The target was a thioesterase from Actinomycetes.

Target sequence: MSDLPSFDDVSALPAQFDETVQPDQIDENGHMNIRHYFGFASWAVWKATEAAGVDQAYIDERGMSFFTVEQHLRYYGELRLGERFTVHSRLLERSGRAVHAMAFVLDQEREQLASTFELVYVHVDMAERKAVPIPEDVAKALDADIADHDALGWAAPVCGAMGVRR

Starting binder: SIFERYVEEFGIEVLEEYEDLDPDIVEKVLKKYGISEDDDVTEFVLFTDKNGDRWAFVVVDRPGVDEEGAILLN

The two are predicted to dock like this:
Amino acid sequence: MSDLPSFDDVSALPAQFDETVQPDQIDENGHMNIRHYFGFASWAVWKATEAAGVDQAYIDERGMSFFTVEQHLRYYGELRLGERFTVHSRLLERSGRAVHAMAFVLDQEREQLASTFELVYVHVDMAERKAVPIPEDVAKALDADIADHDALGWAAPVCGAMGVRR
Amino acid sequence: SIFERYVEEFGIEVLEEYEDLDPDIVEKVLKKYGISEDDDVTEFVLFTDKNGDRWAFVVVDRPGVDEEGAILLN
Repeated sequence: MSDLPSFDDVSALPAQFDETVQPDQIDENGHMNIRHYFGFASWAVWKATEAAGVDQAYIDERGMSFFTVEQHLRYYGELRLGERFTVHSRLLERSGRAVHAMAFVLDQEREQLASTFELVYVHVDMAERKAVPIPEDVAKALDADIADHDALGWAAPVCGAMGVRR
Repeated sequence: SIFERYVEEFGIEVLEEYEDLDPDIVEKVLKKYGISEDDDVTEFVLFTDKNGDRWAFVVVDRPGVDEEGAILLN
């Protein structure tokens, strides 16, 4: 297991969400329901993918998108009602057809990393549900983001069991 | 359960949840994620979604961190 990045390290990534835990988001134990962690983390990675050109127009006009095929989630800290949190994402690596990424949930009250959501997602033809190469324009945008994220100078705390095939 | 929340969040329609876990698949998944016999595996689910895709879902408690993951089985 890689060392965890600091709160400040992750804070250098743009926040894709800056939220306060709401009453309808907590479970019977008084903590944010895990389904909302998945939702926010998933949405943060989707926002990064949209920024690379894979938006609704891309899906409608080119008939392709990304589907998640592997996920690994770690919970380091609990979020309670009324606590502020932010969600950030990093693109780690890609192949010709797949992307390895991570989302981070920062507890703004305790200034700590609350959760990581690591995923691999595959570029697919929507009609056939088959993996297809990432088009050059999207690939270039993803590579620019990966390079920017690599330049941050800290290692994403990857689980070591997932990634993209070379 | 954590599995039920996972499938709800991702909009996964579970077609079949396997009662008998294939030990070869269990061993492969546990080894992939470095899960030892000393780790507390709190859920292990093999299922087929509505598209016919097979998945393994695993939850493990470890000191200082709770972990969960899903992997597409092909």

Every structure and every verdict on binding below came from computation, not from experiment.

## Mutant 1

With aspartate in place of both Glu67 and Glu68, the binder came out behind the starting design in the prediction. In its fourth strand, Glu67 had hydrogen-bonded to target His72 and formed a salt bridge with Arg74, while Glu68 had lain against target Leu73 and Tyr75. Aspartate keeps the charge but shortens the reach, which may have mattered. The mutant could not be placed reliably, however, and neither swap could be blamed alone.

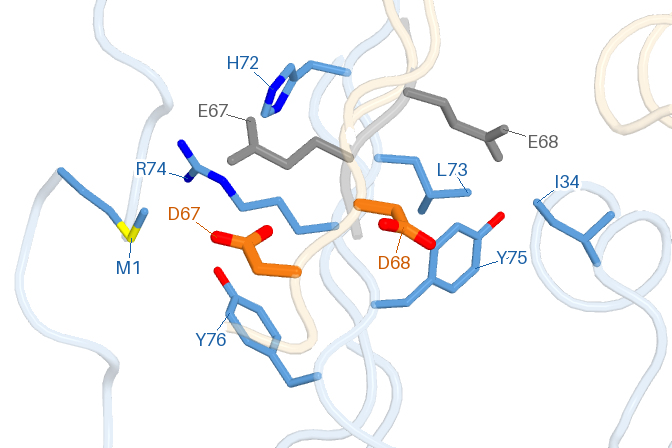
Aspartate in place of Glu67 and Glu68, overlaid on the earlier pose, with old side chains gray, new ones orange and target residues, including His72, Arg74 and Tyr75, blue. The close-ups each come from a single predicted structure, whose polar contacts are dashed; some don't hold up in repeat predictions, and the text doesn't count them.

## Mutant 2

Tyrosine in place of Lys32 was expected to hurt. From the binder's second helix, the lysine had made a salt bridge with target Glu70 and a hydrogen bond to the backbone of Ala161. No dependable pose emerged for tyrosine, but a neutral ring could not have kept the charge pairing.

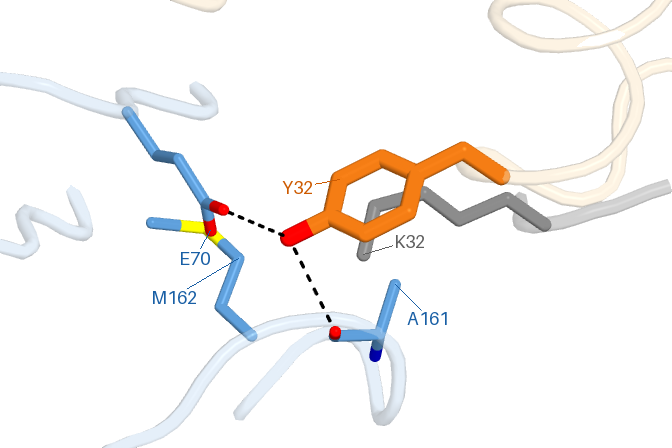
Tyrosine in place of Lys32, near target Glu70, Ala161 and Met162.

## Mutant 3

Glutamate in place of Lys32 had a strongly negative predicted effect. The pose was again uncertain, but an acid here would probably repel target Glu70, the lysine's former partner. That could explain why reversing the charge cost more than removing it.

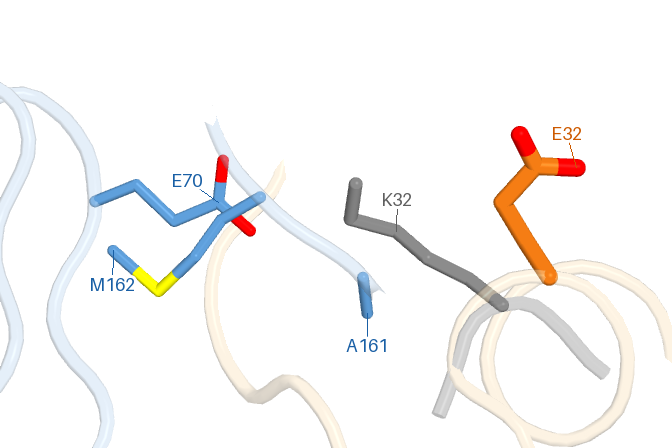
Glutamate in place of Lys32, overlaid on the earlier pose beside target Glu70 and Ala161.

## Mutant 4

Aspartate in place of Glu68, on its own, left the prediction about level and was not kept. It retained the backbone hydrogen bond to target Leu73 and traded contact with Tyr75 for a salt bridge to Arg35, while binder Lys32 lost its hydrogen bond to target Ala161. The setback in mutant 1 therefore probably came from shortening Glu67, alone or in combination.

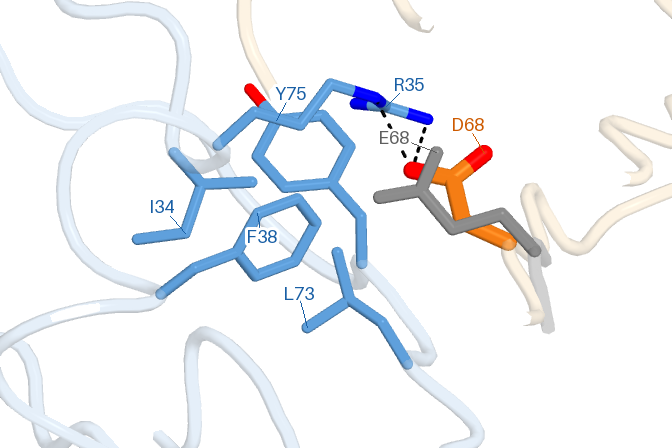
Aspartate in place of Glu68, near target Arg35, Leu73 and Tyr75.

## Mutant 5

Asparagine in place of Asp53 came out ahead in the prediction, giving a new best design so far. The aspartate, in the binder's third strand, had formed a salt bridge with target Arg129, whereas asparagine only grazed target Phe67. These contacts did not explain the gain.

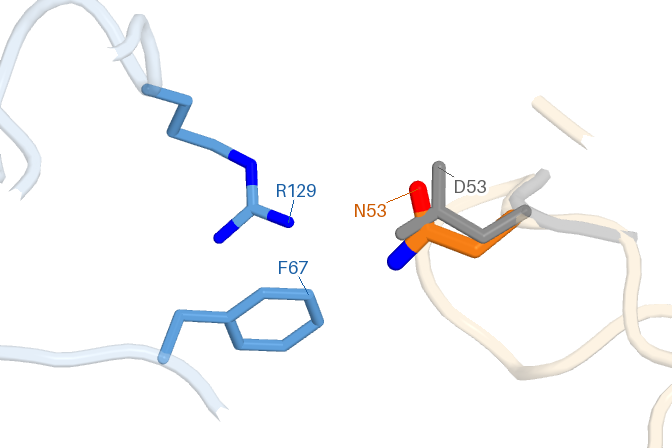
Asparagine in place of Asp53, near target Phe67 and Arg129.

## Mutant 6

Glycine in place of Glu67, with glutamine in place of Glu68, made the design far less likely to bind, by the model. The glutamates had engaged target His72 and Arg74, and Phe38 and Leu73, respectively; their replacements could not be located with confidence. Glycine removes a side chain and tends to loosen a strand, a plausible cause, although glutamine's share remained unknown.

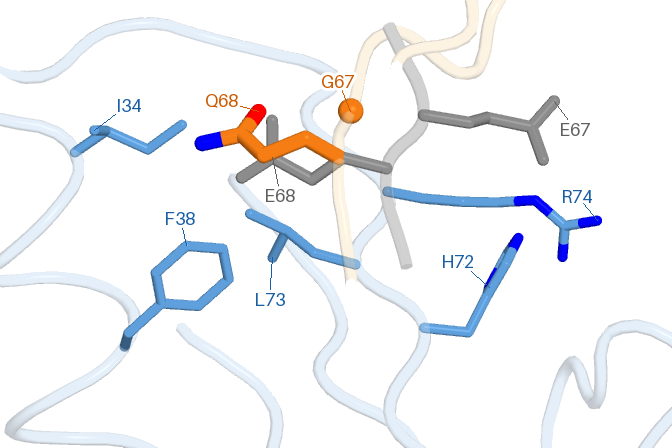
Glycine in place of Glu67 and glutamine in place of Glu68, overlaid on the earlier pose near target Phe38, His72, Leu73 and Arg74.

## Mutant 7

Methionine in place of Glu68 was expected to help greatly and was carried forward. It preserved the backbone bond to target Leu73 and the packing against Phe38 and Leu73, and also reached Ile34. This greasy patch probably suited a nonpolar side chain better than a carboxylate, which is costly to withdraw from water. Contacts along the binder's first helix changed too: Arg5 gained a salt bridge to target Glu28, for example, while Phe10 left target Phe117.

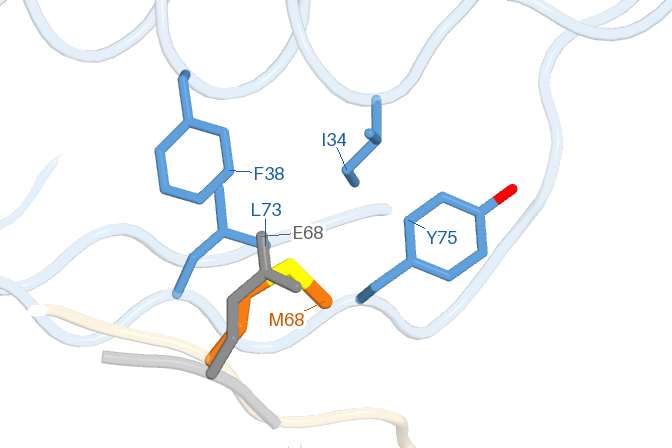
Methionine in place of Glu68, near target Ile34, Phe38 and Leu73.

## Mutant 8

For aspartate in place of Arg5 together with isoleucine in place of Asp66, the predicted effect was positive, and both joined the best design so far. Arg5 had paired with target Glu28 and touched Asn33 and Ile34; aspartate rested against target Arg35 instead. Isoleucine kept the backbone bond to target Tyr75 and added packing against it. Either an acid near arginine or a hydrocarbon beside tyrosine could have supplied the benefit.

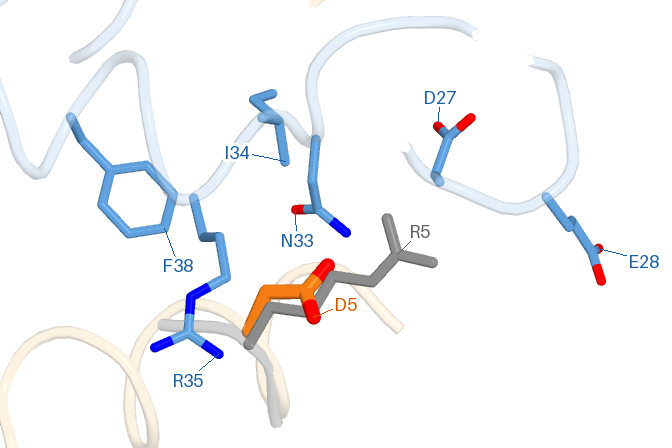
Aspartate in place of Arg5, near target Glu28, Asn33, Ile34 and Arg35.

## Mutant 9

Isoleucine in place of Met68 made little predicted difference, so methionine stayed. Both residues lay against target Phe38 and Leu73 and bonded to the Leu73 backbone. Nonpolar character seemed to matter more here than exact shape.

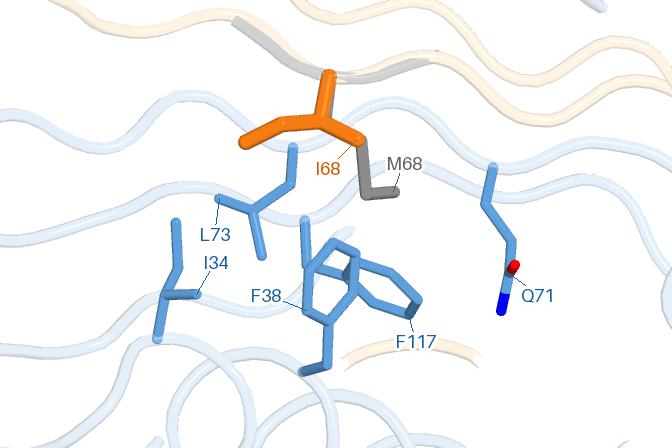
Isoleucine in place of Met68, near target Ile34, Phe38 and Leu73.

## Mutant 10

With lysine in place of Glu9, the mutant fell behind the best design so far in the prediction. Lysine still touched target Phe38 and Gly39 but lost the glutamate's salt bridge to Arg35. Binder Asp5 picked up a bridge to that arginine, apparently too little to offset a positive charge placed near another.

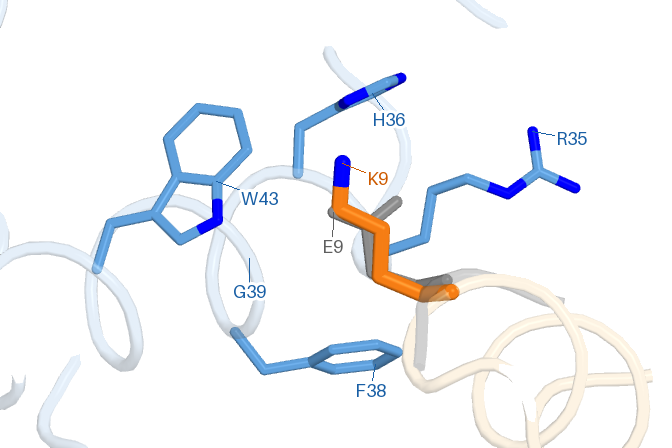
Lysine in place of Glu9, near target Arg35, Phe38 and Gly39.

## Mutant 11

Glutamate in place of Val65, combined with isoleucine in place of Met68, came out about even in the prediction, and neither was adopted. Glutamate exchanged valine's packing against target Arg74 for a salt bridge and stayed beside Tyr76. Isoleucine added target Ile34 to methionine's contacts. Since isoleucine alone had been neutral, the new salt bridge appeared to offer little net benefit.

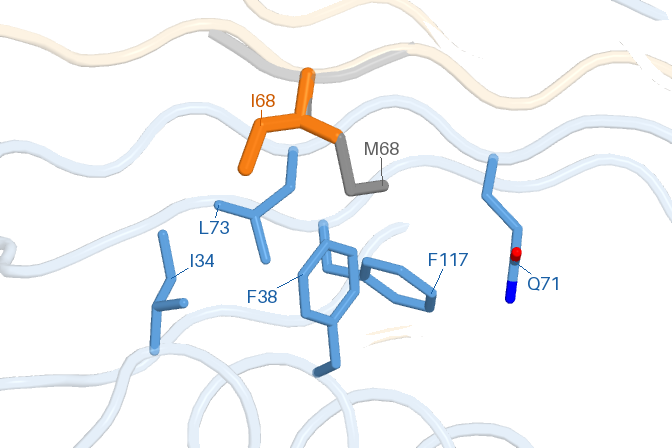
Isoleucine in place of Met68, with target Ile34, Phe38, Gln71, Leu73 and Phe117.

## Mutant 12

Asparagine in place of Asp5 was expected neither to help nor to hurt, and aspartate remained. The amide kept contact with target Arg35 and added a hydrogen bond to Asn33. A negative charge at binder position 5 thus seemed dispensable.

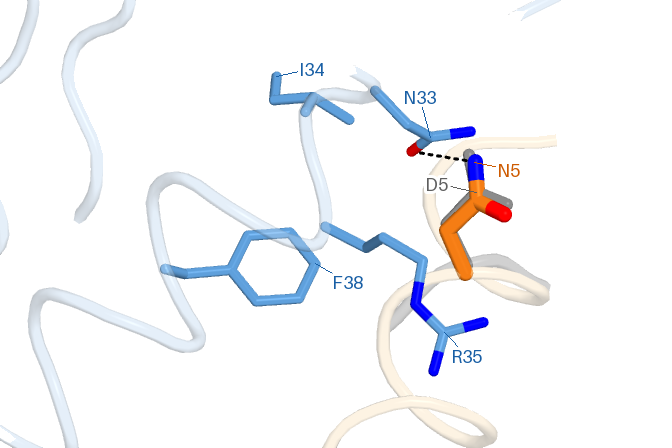
Asparagine in place of Asp5, near target Asn33 and Arg35.

## Mutant 13

Phenylalanine in place of Ile66 left the design about as likely to bind, by the model, and was set aside. It maintained the backbone bond and packing with target Tyr75 and extended to Ile34. Isoleucine may already have covered the useful surface.

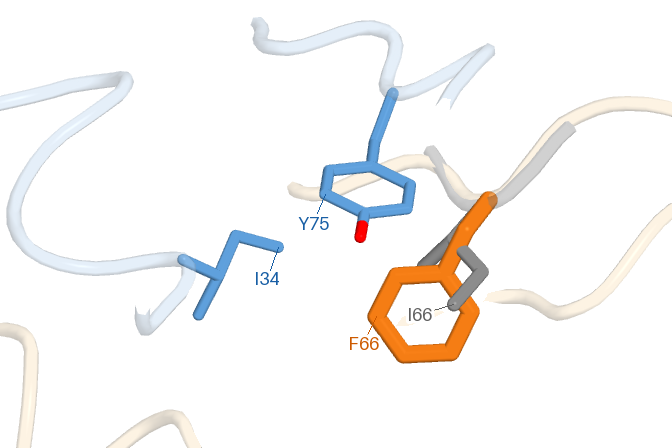
Phenylalanine in place of Ile66, near target Ile34 and Tyr75.

## Mutant 14

Tryptophan in place of Asn53, with histidine in place of Ile71, had a roughly neutral predicted effect, and neither was retained. Asparagine had only brushed target Phe67, and tryptophan found no lasting partner. Histidine leaned on target Glu70 as isoleucine had, although binder Tyr33 lost its hydrogen bond to that glutamate.

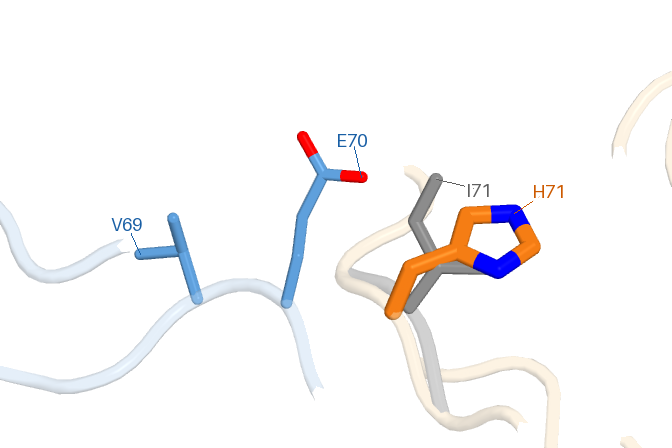
Histidine in place of Ile71, near target Val69 and Glu70.

## Mutant 15

Serine in place of Phe10 was expected to hurt. The ring had packed against target Phe38 and Ser42, whereas serine reached only Phe38. A small polar side chain probably covered this nonpolar surface poorly.

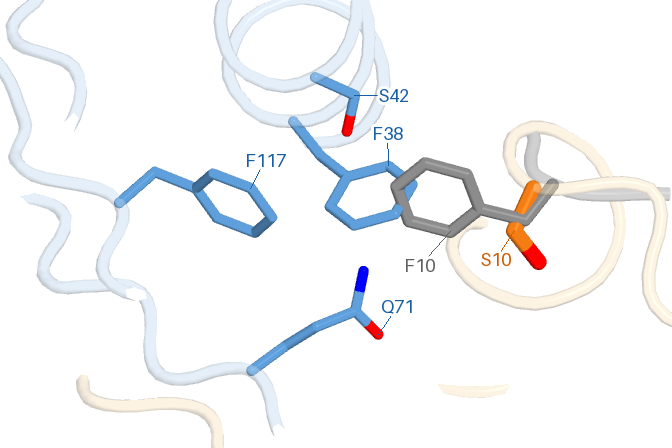
Serine in place of Phe10, near target Phe38, Ser42 and Phe117.

## Mutant 16

Leucine in place of Phe10 drew roughly level with the best design so far in the prediction, so phenylalanine stayed. Like serine, leucine kept target Phe38 and lost Ser42, so that loss alone could hardly explain serine's result. Hydrophobic bulk was the likelier requirement, though a new contact between binder Ile2 and target Phe38 may also have compensated.

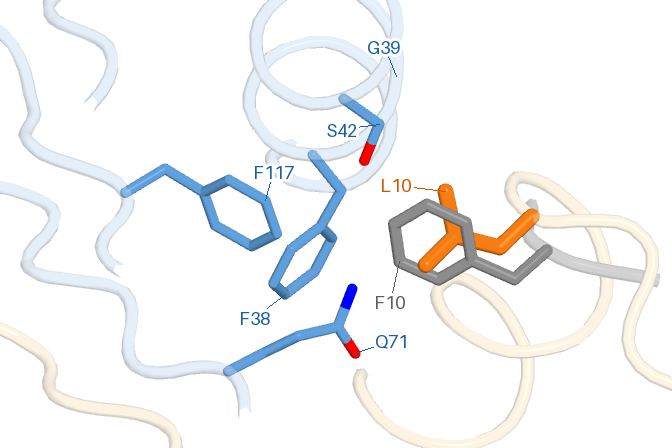
Leucine in place of Phe10, near target Phe38, Gly39 and Ser42.

## Mutant 17

Arginine in place of Tyr6 came out far behind in the prediction. It preserved tyrosine's contact with target Phe38 and hydrogen bond to Gln71, but no longer packed against Gln71. Binder Glu8 and Glu9 also lost their salt bridges to target Arg35, although Asp5 gained one. A flexible, charged chain may have both filled the ring's space poorly and disturbed the neighboring charge pairs.

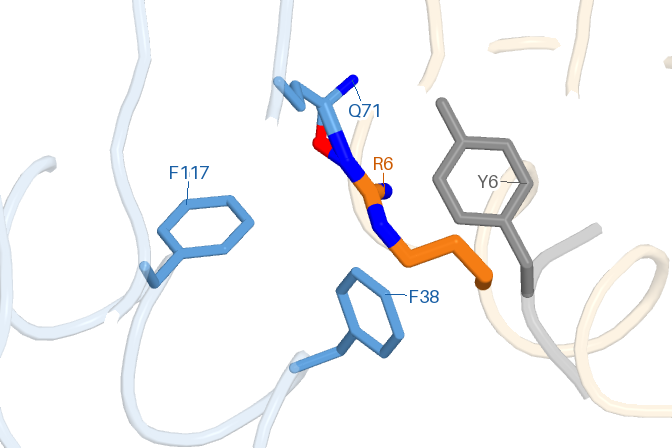
Arginine in place of Tyr6, near target Phe38, Gln71 and Phe117.

## Mutant 18

Isoleucine in place of Gly69 made the design more likely to bind, by the model, and was kept. Glycine had scarcely reached target Gln71 and His72, whereas isoleucine settled against His72. Binder Tyr33 gained packing with target Glu70, while binder Glu67 lost its salt bridge to target Arg74. Added surface and isoleucine's preference for strands may have outweighed that loss.

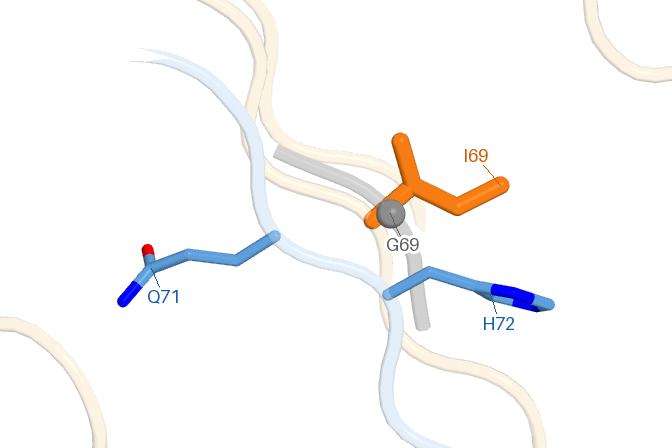
Isoleucine in place of Gly69, near target Gln71 and His72.

## What the predictions favored

Mutant 18 was the best design overall, far ahead of the start in the prediction. It carried aspartate in place of Arg5, asparagine in place of Asp53, methionine in place of Glu68, and isoleucine in place of both Asp66 and Gly69.

Final binder: SIFEDYVEEFGIEVLEEYEDLDPDIVEKVLKKYGISEDDDVTEFVLFTDKNGNRWAFVVVDRPGVIEMIAILLN

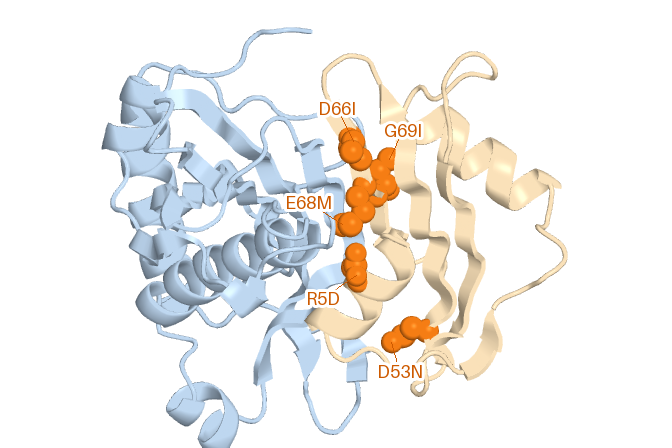
The final complex, with the target pale blue, the binder pale orange and side chains that differ from the start as orange spheres.

The predictions favored a binder whose fourth strand paired with a target strand, with backbone hydrogen bonds from binder positions 66, 68, 70 and 72 to target Tyr75, Leu73, Gln71 and Val69. Along that binder strand, the clearest preference was for methionine or isoleucine at 68, facing target Phe38 and Leu73. Isoleucine was preferred to glycine at 69. A hydrophobic residue at 66 and glutamate at 67 also appeared useful, though that evidence came from paired swaps.

In the binder's helices, the model favored tyrosine at 6 and a large nonpolar residue at 10 against target Phe38, glutamate at 9 beside target Arg35, and lysine at 32 opposite target Glu70. In the third strand, it preferred asparagine to aspartate at 53. By these predictions, the swaps to avoid were charge reversals at 9 or 32, tyrosine at 32, arginine at 6, serine at 10 and probably a shortened side chain at 67. An extra salt bridge or hydrogen bond was not, by itself, enough to improve predicted binding.